Side-chain swaps in a nanobody against ribonuclease P protein

The target is the ribonuclease P protein component from Eubacteriales.

Target sequence: MNKALRLTNSASFNYIYRNGTALSSPILVLFYVKAAGLKFGVSVSKKVGGSVARNKAKRRIREAIRKILPRLGGNYNYVISAREGIADASFDDILGALLSLFEKAGHLKA

Starting nanobody, numbered sequentially along the chain: DVQLVESGGGLVQPGGSLRLSCAASESLSEDDVMAWYRQGPGEQRELVAVITWLGVALYADSVKGRFTISRDNAKNMVYLLMSNLRPEDTAVYYCNRPGYSPWGQGTQVTVSS

The two are predicted to dock like this:
């Protein structure tokens, strides 16, 4: 995922957590707010495991975002939060869950 | 438990077309993203295409522009229209919900001159 598309500070994450809409699946939560551009934050709980497991989860979530990105417009900032169950999820699980969440938000382009 | 049955495979010449079908035993829901996979001889199963409930599709780079995934939610059907087929498209094709373990028997596609 392009680093220009990443949220980079805790204030930006906290703003979205406090002010955004949240949609959940068993392995992910999608938070979003209207914005001028398009940014993504990825958060993985320490409950998922050690640093290797958490970094693996972050990389796989970012790769799923990259595959979905051509179907997203601008005008939103997102946080994707991994739930405990992501440690046992396949990449296909992550991709499918994230696609479904973006569709429930009404943010996917045809 | 939703059962998925693939059909429509066969022997076809290079450049030909086939349309695969996937029938679900029960009504699919708005949460059911559906996918086609394939497994060639001696290869791991790979994702070919995925489609959301509302019809938004993503494709593997190897099939983009040649394959079209679609679905008919009223009939609980998912389709894969394969065009301009190549020998490397030879595989058993499977339909599933991403991340689900039970796989159907698949349908064989063979592209040979």
């Amino acid at each position: 995922m392009n680093k220009a598309l990443r949220l980079t500070n805790s204030a930006s994450f906290n703003y979205i957590y406090r002010n955004g809409t949240a949609l959940s699946s068993p392995i992910l939560v999608l938070f979003y707010v209207k914005a001028a551009g398009l940014k993504f934050g990825v958060s993985v709980s320490k409950k998922v495991g050690g640093s290797v497991a958490r970094n693996k989860a972050k990389r796989r979530i970012r790769e799923a975002i990259r595959k979905i990105l051509p179907r997203l417009g601008g005008n939103y900032n997102y946080v994707i939060s991994a739930r405990e169950g992501i440690a046992d999820a396949s990449f296909d699980d992550i991709l499918g869950a994230l696609l479904s969440l973006f569709e429930k938000a009404g943010h996917l382009k045809a | 438990d939703v059962q998925l049955v693939e059909s429509g495979g066969g022997l076809v010449q290079p450049g030909g077309s086939l349309r695969l079908s996937c029938a679900a035993s029960e009504s699919l829901s708005e949460d059911d993203v559906m996918a086609w996979y394939r497994q060639g001889p001696g290869e791991q199963r790979e994702l070919v295409a995925v489609i959301t409930w509302l019809g938004v599709a993503l494709y593997a780079d190897s099939v983009k522009g040649r394959f079209t995934i679609s679905r008919d939610n009223a009939k609980n059907m998912v389709y894969l229209l394969m065009s301009n087929l190549r020998p490397e498209d030879t595989a058993v094709y499977y339909c599933n919900r991403p991340g689900y373990s039970p796989w159907g028997q698949g349908t064989q596609v063979t592209v040979s001159s």

All structures and binding outcomes here are computational estimates, and none has been measured.

1. What happens when the nanobody takes D31→H in CDR1 together with T52→N and V56→Y in CDR2? Prediction: Modelled affinity is much lower. In the starting design, D31 forms a salt bridge with target K104, T52 rests on target L99 and E103 and hydrogen-bonds to the latter, and V56 lies against target R71 and L108. The variant cannot be placed reliably, and no single swap can be blamed. The starting design remains the template, the best design so far, on which each step builds.

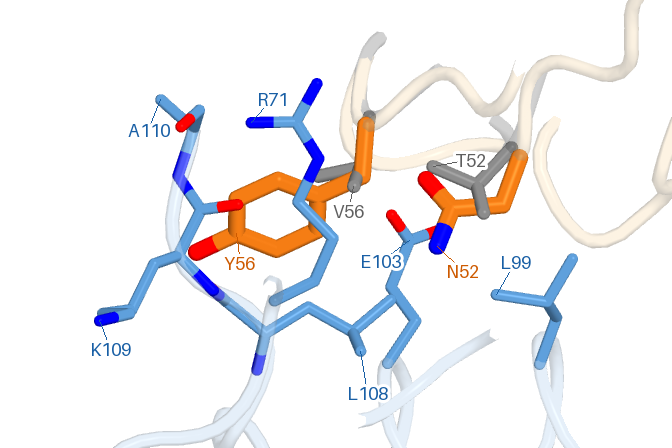
V56→Y and T52→N overlaid on the template's pose near target R71, L99, E103 and L108, with old side chains gray, new ones orange and target residues blue. These views use one predicted model apiece and draw its polar contacts as dashes; a bond that most other predictions lack is treated as absent in the text.

2. What does T52→I do on its own? Prediction: It is expected to impair binding severely, and no dependable bound arrangement emerges. Isoleucine keeps threonine's branched shape but is larger and has no hydroxyl. This suggests that the hydrogen bond to target E103, the close fit beside target L99, or both are important.

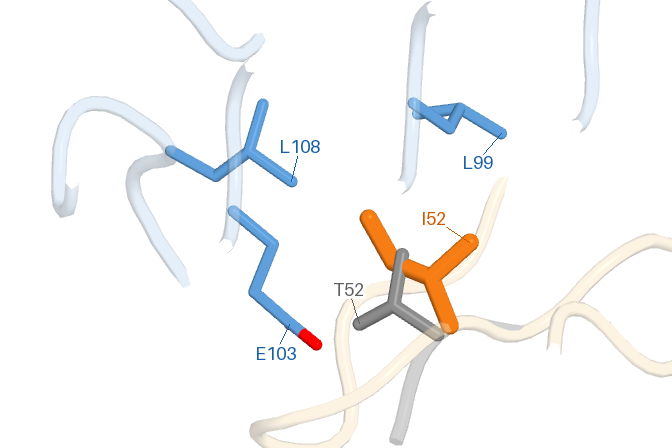
T52→I superimposed on the template's pose, with target L99, E103 and L108.

3. How does L58→R in CDR2 fare? Prediction: It underperforms badly in silico. L58 sits against target I68 and L99, a hydrophobic patch on the helical surface. Arginine probably suits that patch poorly because its charge is costly to bury, although the variant's placement is too uncertain to show this.

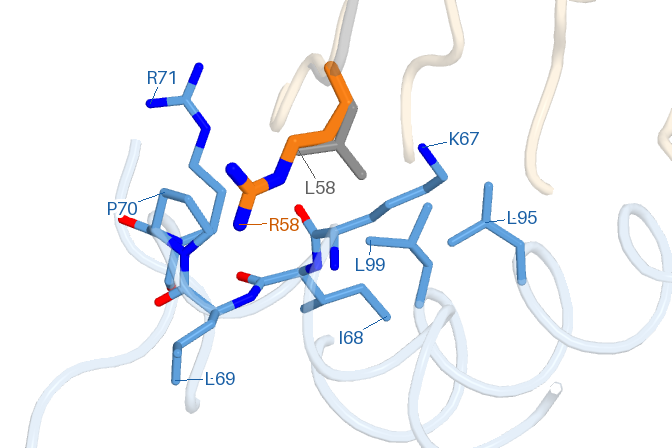
L58→R overlaid on the template's pose, near target K67, I68, R71, L95 and L99.

4. What is the effect of P98→Y in CDR3? Prediction: The modelled interface deteriorates sharply. Proline touches target D92, while tyrosine reaches target L95 and G96 as well, so the wider contact does not explain the loss. The rigid aromatic ring may fit awkwardly against the helix.

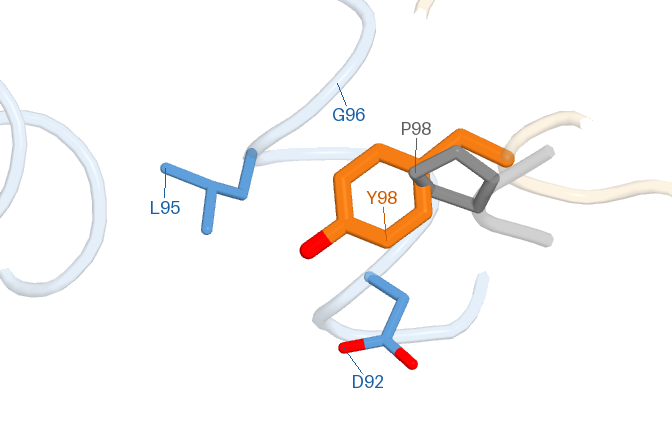
P98→Y beside target D92, L95 and G96.

5. What follows from L58→N in CDR2? Prediction: Computed affinity is far lower, and the nanobody has no well-defined position on the target. Asparagine is close to leucine in size and uncharged, but polar. The likely cost is the loss of hydrophobic contact with target I68 and L99.

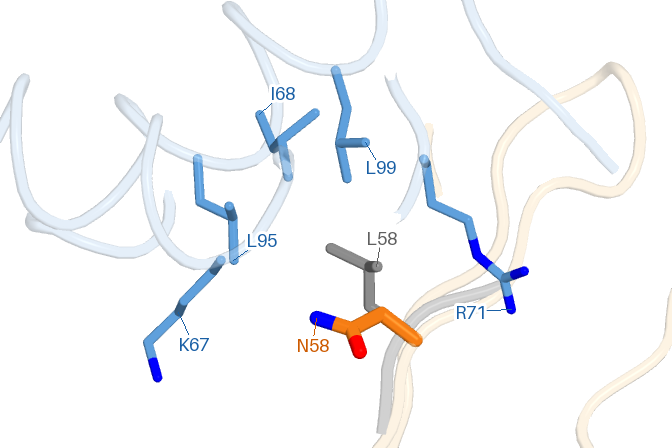
L58→N set onto the template's pose, with target K67, I68, R71, L95 and L99.

6. And L58→K? Prediction: This swap is predicted to be strongly deleterious, with no trustworthy complex to inspect. Lysine would bring a charge to target I68 and L99, near the already positive K67 and R71. Arginine, asparagine and lysine together point to a need for a nonpolar side chain here.

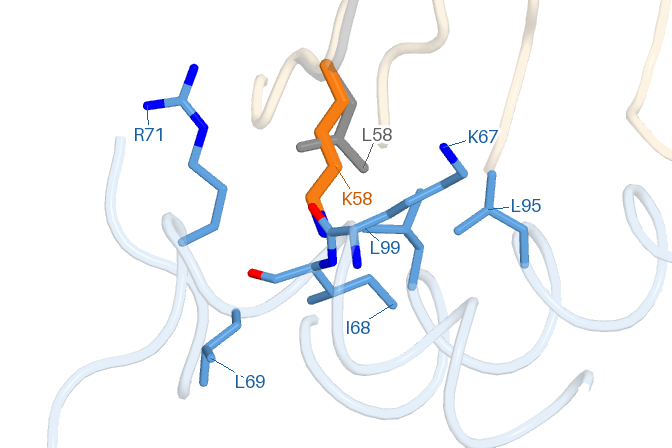
L58→K superimposed on the template's pose, near target K67, I68, R71 and L99.

7. How does the design respond to G99→I in CDR3? Prediction: Modelled affinity is lower. Glycine only grazes target S90, D92 and D93, whereas isoleucine rests on D93 and gains a backbone hydrogen bond to it. Binder L47 also gains contact with target D92. However, binder Y37 loses its hydrogen bond to that aspartate, binder P98 no longer leans on it, and binder V33 parts from target L99. These losses may outweigh the gains.

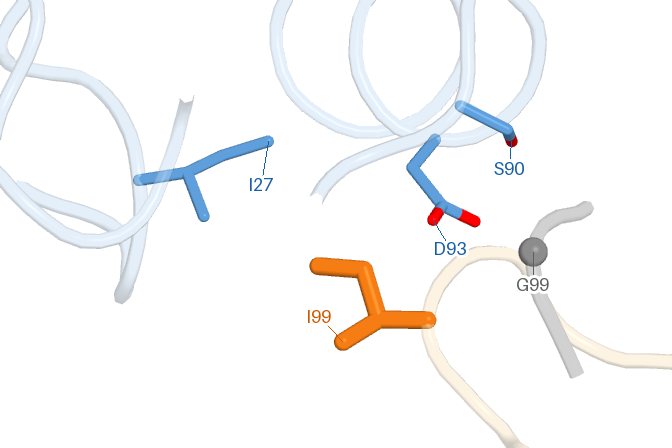
G99→I with target I27, S90 and D93.

8. What does L54→G in CDR2 do? Prediction: It is expected to be roughly neutral. The backbone hydrogen bond to target E103 survives, while packing against E103 disappears, as does the contact of binder V33 with target L99. The main chain seems to matter more than the side chain at position 54. The starting design is still the template.

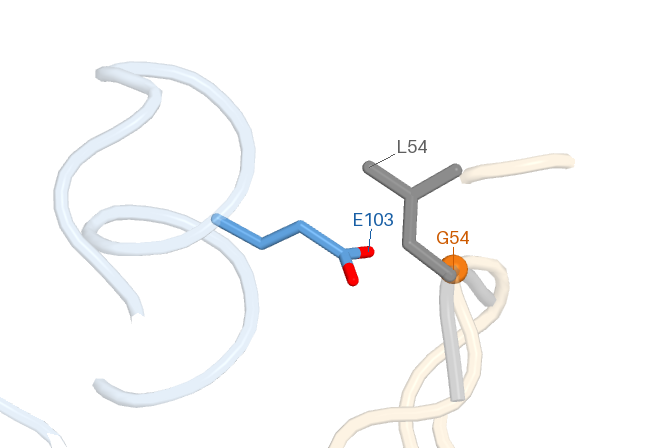
L54→G next to target E103.

9. What comes of combining S29→F in CDR1, L54→R in CDR2 and P98→M in CDR3? Prediction: The combination outperforms the template in silico, and all three swaps are carried forward. Position 29 makes no lasting target contact before or after, and R54 keeps leucine's packing and backbone hydrogen bond with target E103. M98 extends proline's contact from target D92 to L95 and G96. Tyrosine reaches the same residues in step 4, so flexible methionine may fit them more comfortably, but its contribution is not isolated.

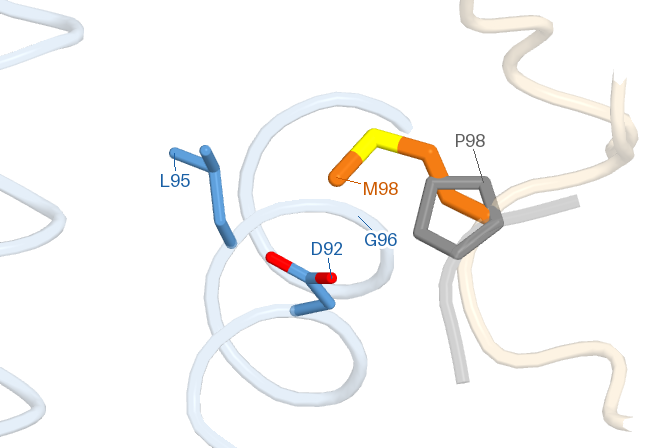
P98→M against target D92, L95 and G96.

10. How does W53→Y in CDR2 compare with this template? Prediction: Computed affinity is higher, and Y53 joins the template. Both residues form a backbone hydrogen bond to target E103, so their own contacts do not explain the gain. Elsewhere, framework Y37 regains the packing against target D92 seen in the starting design, so the smaller ring may let the nanobody settle differently.

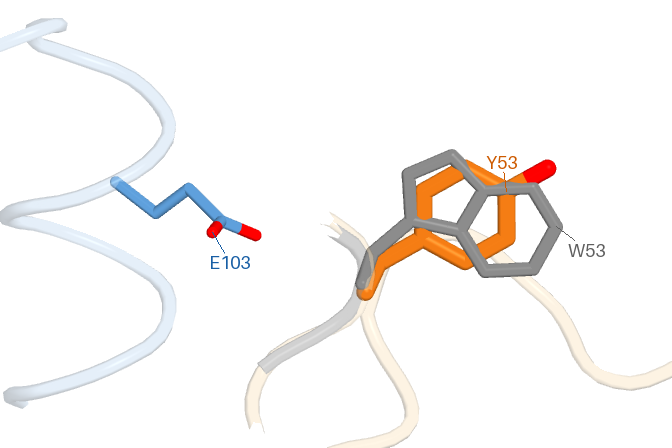
W53→Y beside target E103.

11. What is the result of V56→L in CDR2? Prediction: The modelled interface deteriorates, and valine stays. Leucine touches the same target loop residues, R71 and L108, and binder L58 gains contact with R71. Nothing in those contacts accounts for the decline, though compact, beta-branched valine may suit the local space or backbone better.

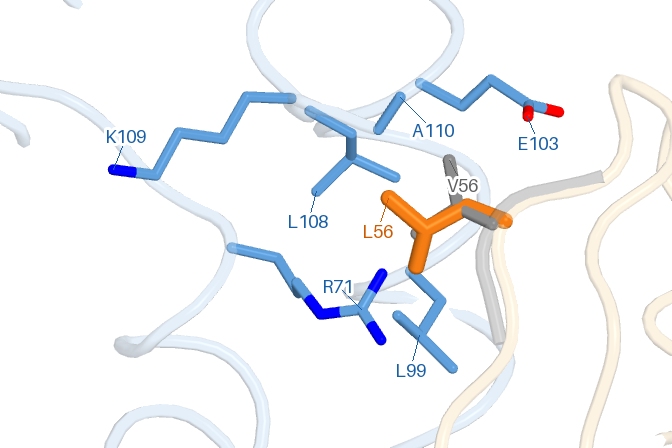
V56→L among target R71, L99, E103 and L108.

12. What about T52→D in CDR2? Prediction: It is expected to impair binding greatly, and the model finds no convincing way to seat the variant. Threonine lies against target L99 and E103 and can donate a hydrogen bond to the glutamate. Charged aspartate cannot, and would probably repel it.

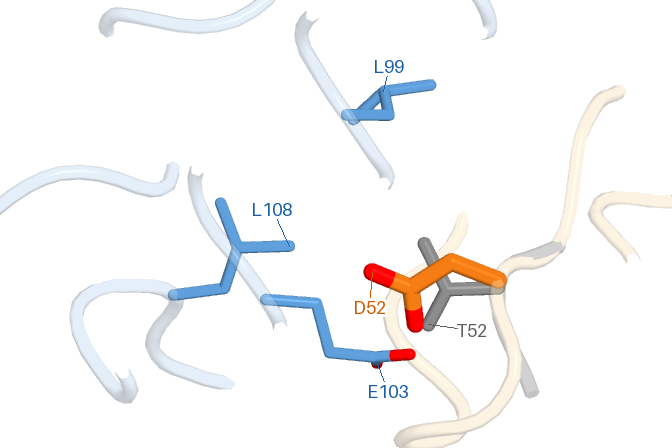
T52→D overlaid on the template's pose, with target L99, E103 and L108.

13. How do T52→G, Y53→W and R54→K fare together in CDR2? Prediction: They underperform by a wide margin in silico. G52 loses the hydrogen bond to target E103 and hardly reaches either that residue or target L99. W53 and K54 keep their predecessors' contacts with E103, but binder Y37 stops packing against target D92. Removing threonine is a plausible main cause, given steps 2 and 12, though this variant also undoes step 10 and the effects cannot be separated.

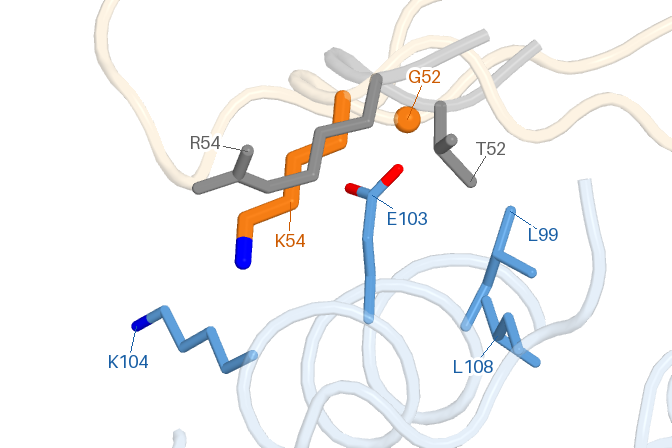
T52→G and R54→K with target L99, E103, K104 and L108.

14. What changes with A57→Y in CDR2? Prediction: Modelled affinity is lower. Tyrosine keeps alanine's backbone hydrogen bond to target R71 and adds packing against it. Aromatic rings often pair well with arginine, so the contacts leave this result unexplained. The template keeps alanine.

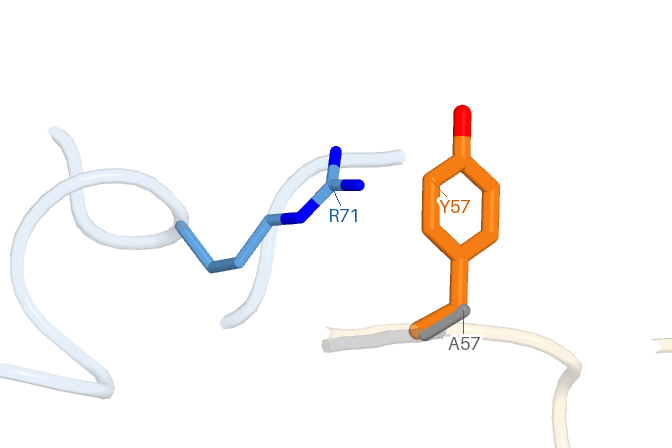
A57→Y alongside target R71.

15. Where does G99→D in CDR3 lead? Prediction: The modelled interface deteriorates markedly. Glycine skims target D92 and D93, and aspartate only brushes D93. Binder V50 picks up contact with target L99, but binder Y37 loses its hydrogen bond to target D92, as in step 7. A side chain here may disturb that bond, and a negative charge near the target's aspartates probably adds repulsion.

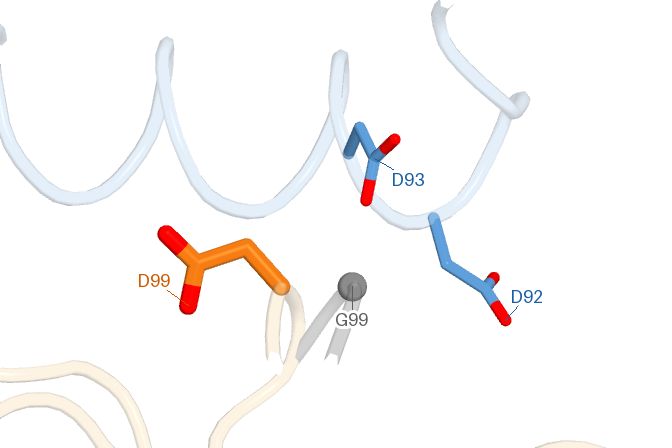
G99→D near target D92 and D93.

16. What is the effect of V33→A in CDR1? Prediction: Computed affinity is much lower. Valine covers target G96, L99 and S100 on the helix, while alanine holds no persistent contact. Because G96 has no side chain, it presumably leaves a hollow that valine fills and alanine is too short to reach.

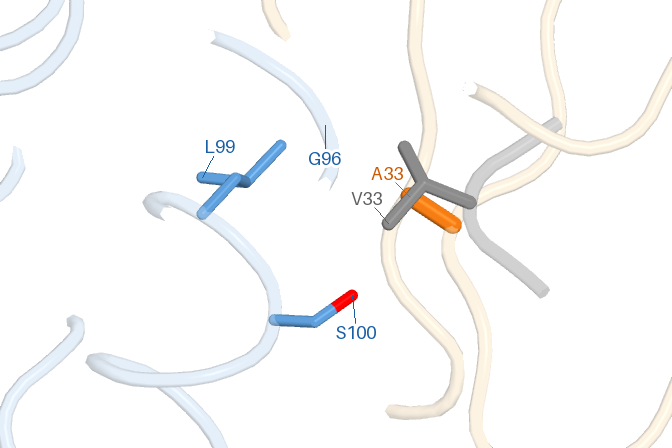
V33→A facing target G96, L99 and S100.

17. How does Y53→R in CDR2 perform? Prediction: The swap is predicted to be deleterious, so tyrosine remains. Arginine keeps the backbone hydrogen bond to target E103 but forms no salt bridge with it, and binder Y37 loses its packing against target D92. Tryptophan shows the same loss, which suggests that Y53 helps indirectly, through the way the nanobody sits.

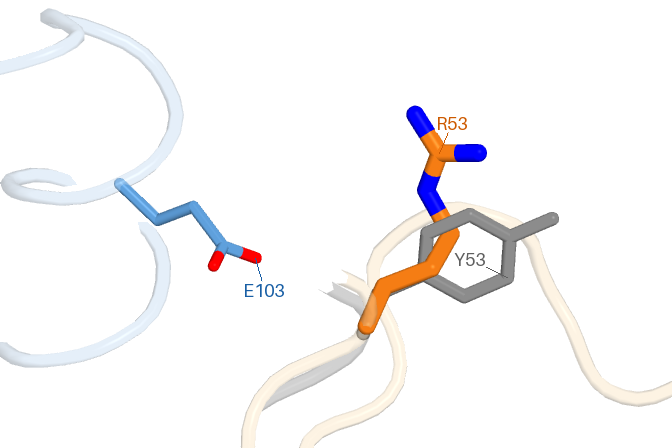
Y53→R next to target E103.

18. What happens with Y100→K in CDR3? Prediction: It is predicted to improve binding, and K100 enters the template. Tyrosine has no consistent contact with the target, whereas lysine forms a salt bridge with target D93. A long, positive side chain complements this acidic part of the helix, which probably explains the gain.

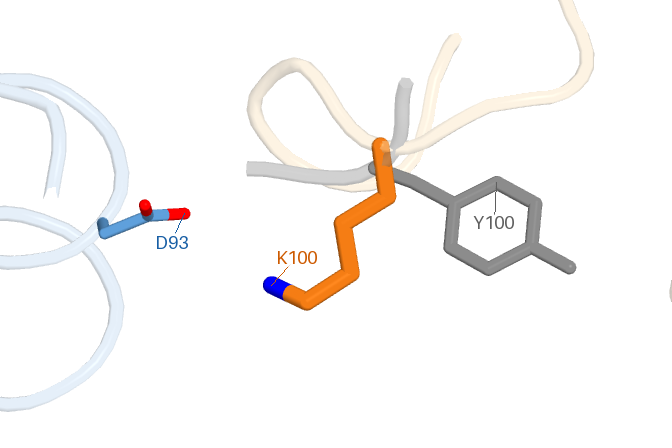
Y100→K beside target D93.

The best design overall carries S29→F, W53→Y, L54→R, P98→M and Y100→K. Its predicted affinity is far higher than that of the starting nanobody, and its interface is modelled with confidence.

Final sequence: DVQLVESGGGLVQPGGSLRLSCAASESLFEDDVMAWYRQGPGEQRELVAVITYRGVALYADSVKGRFTISRDNAKNMVYLLMSNLRPEDTAVYYCNRMGKSPWGQGTQVTVSS

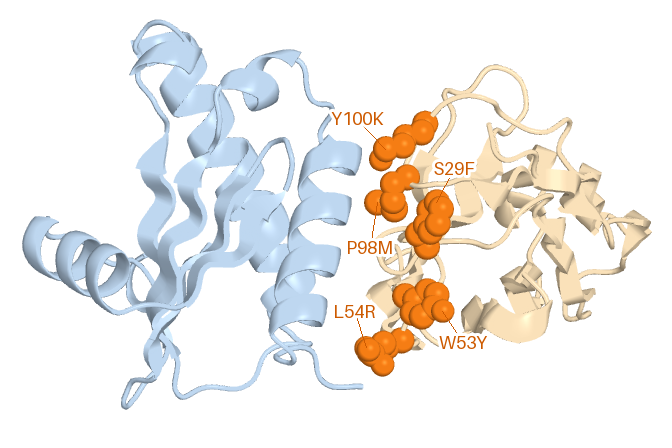
The whole final complex, with the target pale blue, the nanobody pale orange and the side chains that differ from the start as orange spheres.

What does this target want from a binder? The predictions favor nonpolar side chains over the helical patch around target I68, G96 and L99, supplied by binder V33 and L58. Beside them they favor threonine at binder position 52, which combines a compact fit with a hydrogen bond to target E103. Binder positions 53 and 54 hold E103 through backbone hydrogen bonds, with tyrosine preferred at 53 and more latitude at 54. Near the target loop residues R71 and L108, the small binder residues V56 and A57 do better than the larger ones tried.

At the acidic target residues D92 and D93, the predictions favor keeping framework Y37 hydrogen-bonded to D92, glycine at binder position 99, and lysine at 100 to pair with D93. Methionine is accommodated at binder position 98, although its benefit is seen only in combination with other swaps.

The predictions argue against polar or charged residues at binder position 58, replacing T52, shrinking V33, tyrosine at 98 and an acid at 99. Extra contact alone is a poor guide, since several larger side chains touch more of the target and still lower predicted affinity.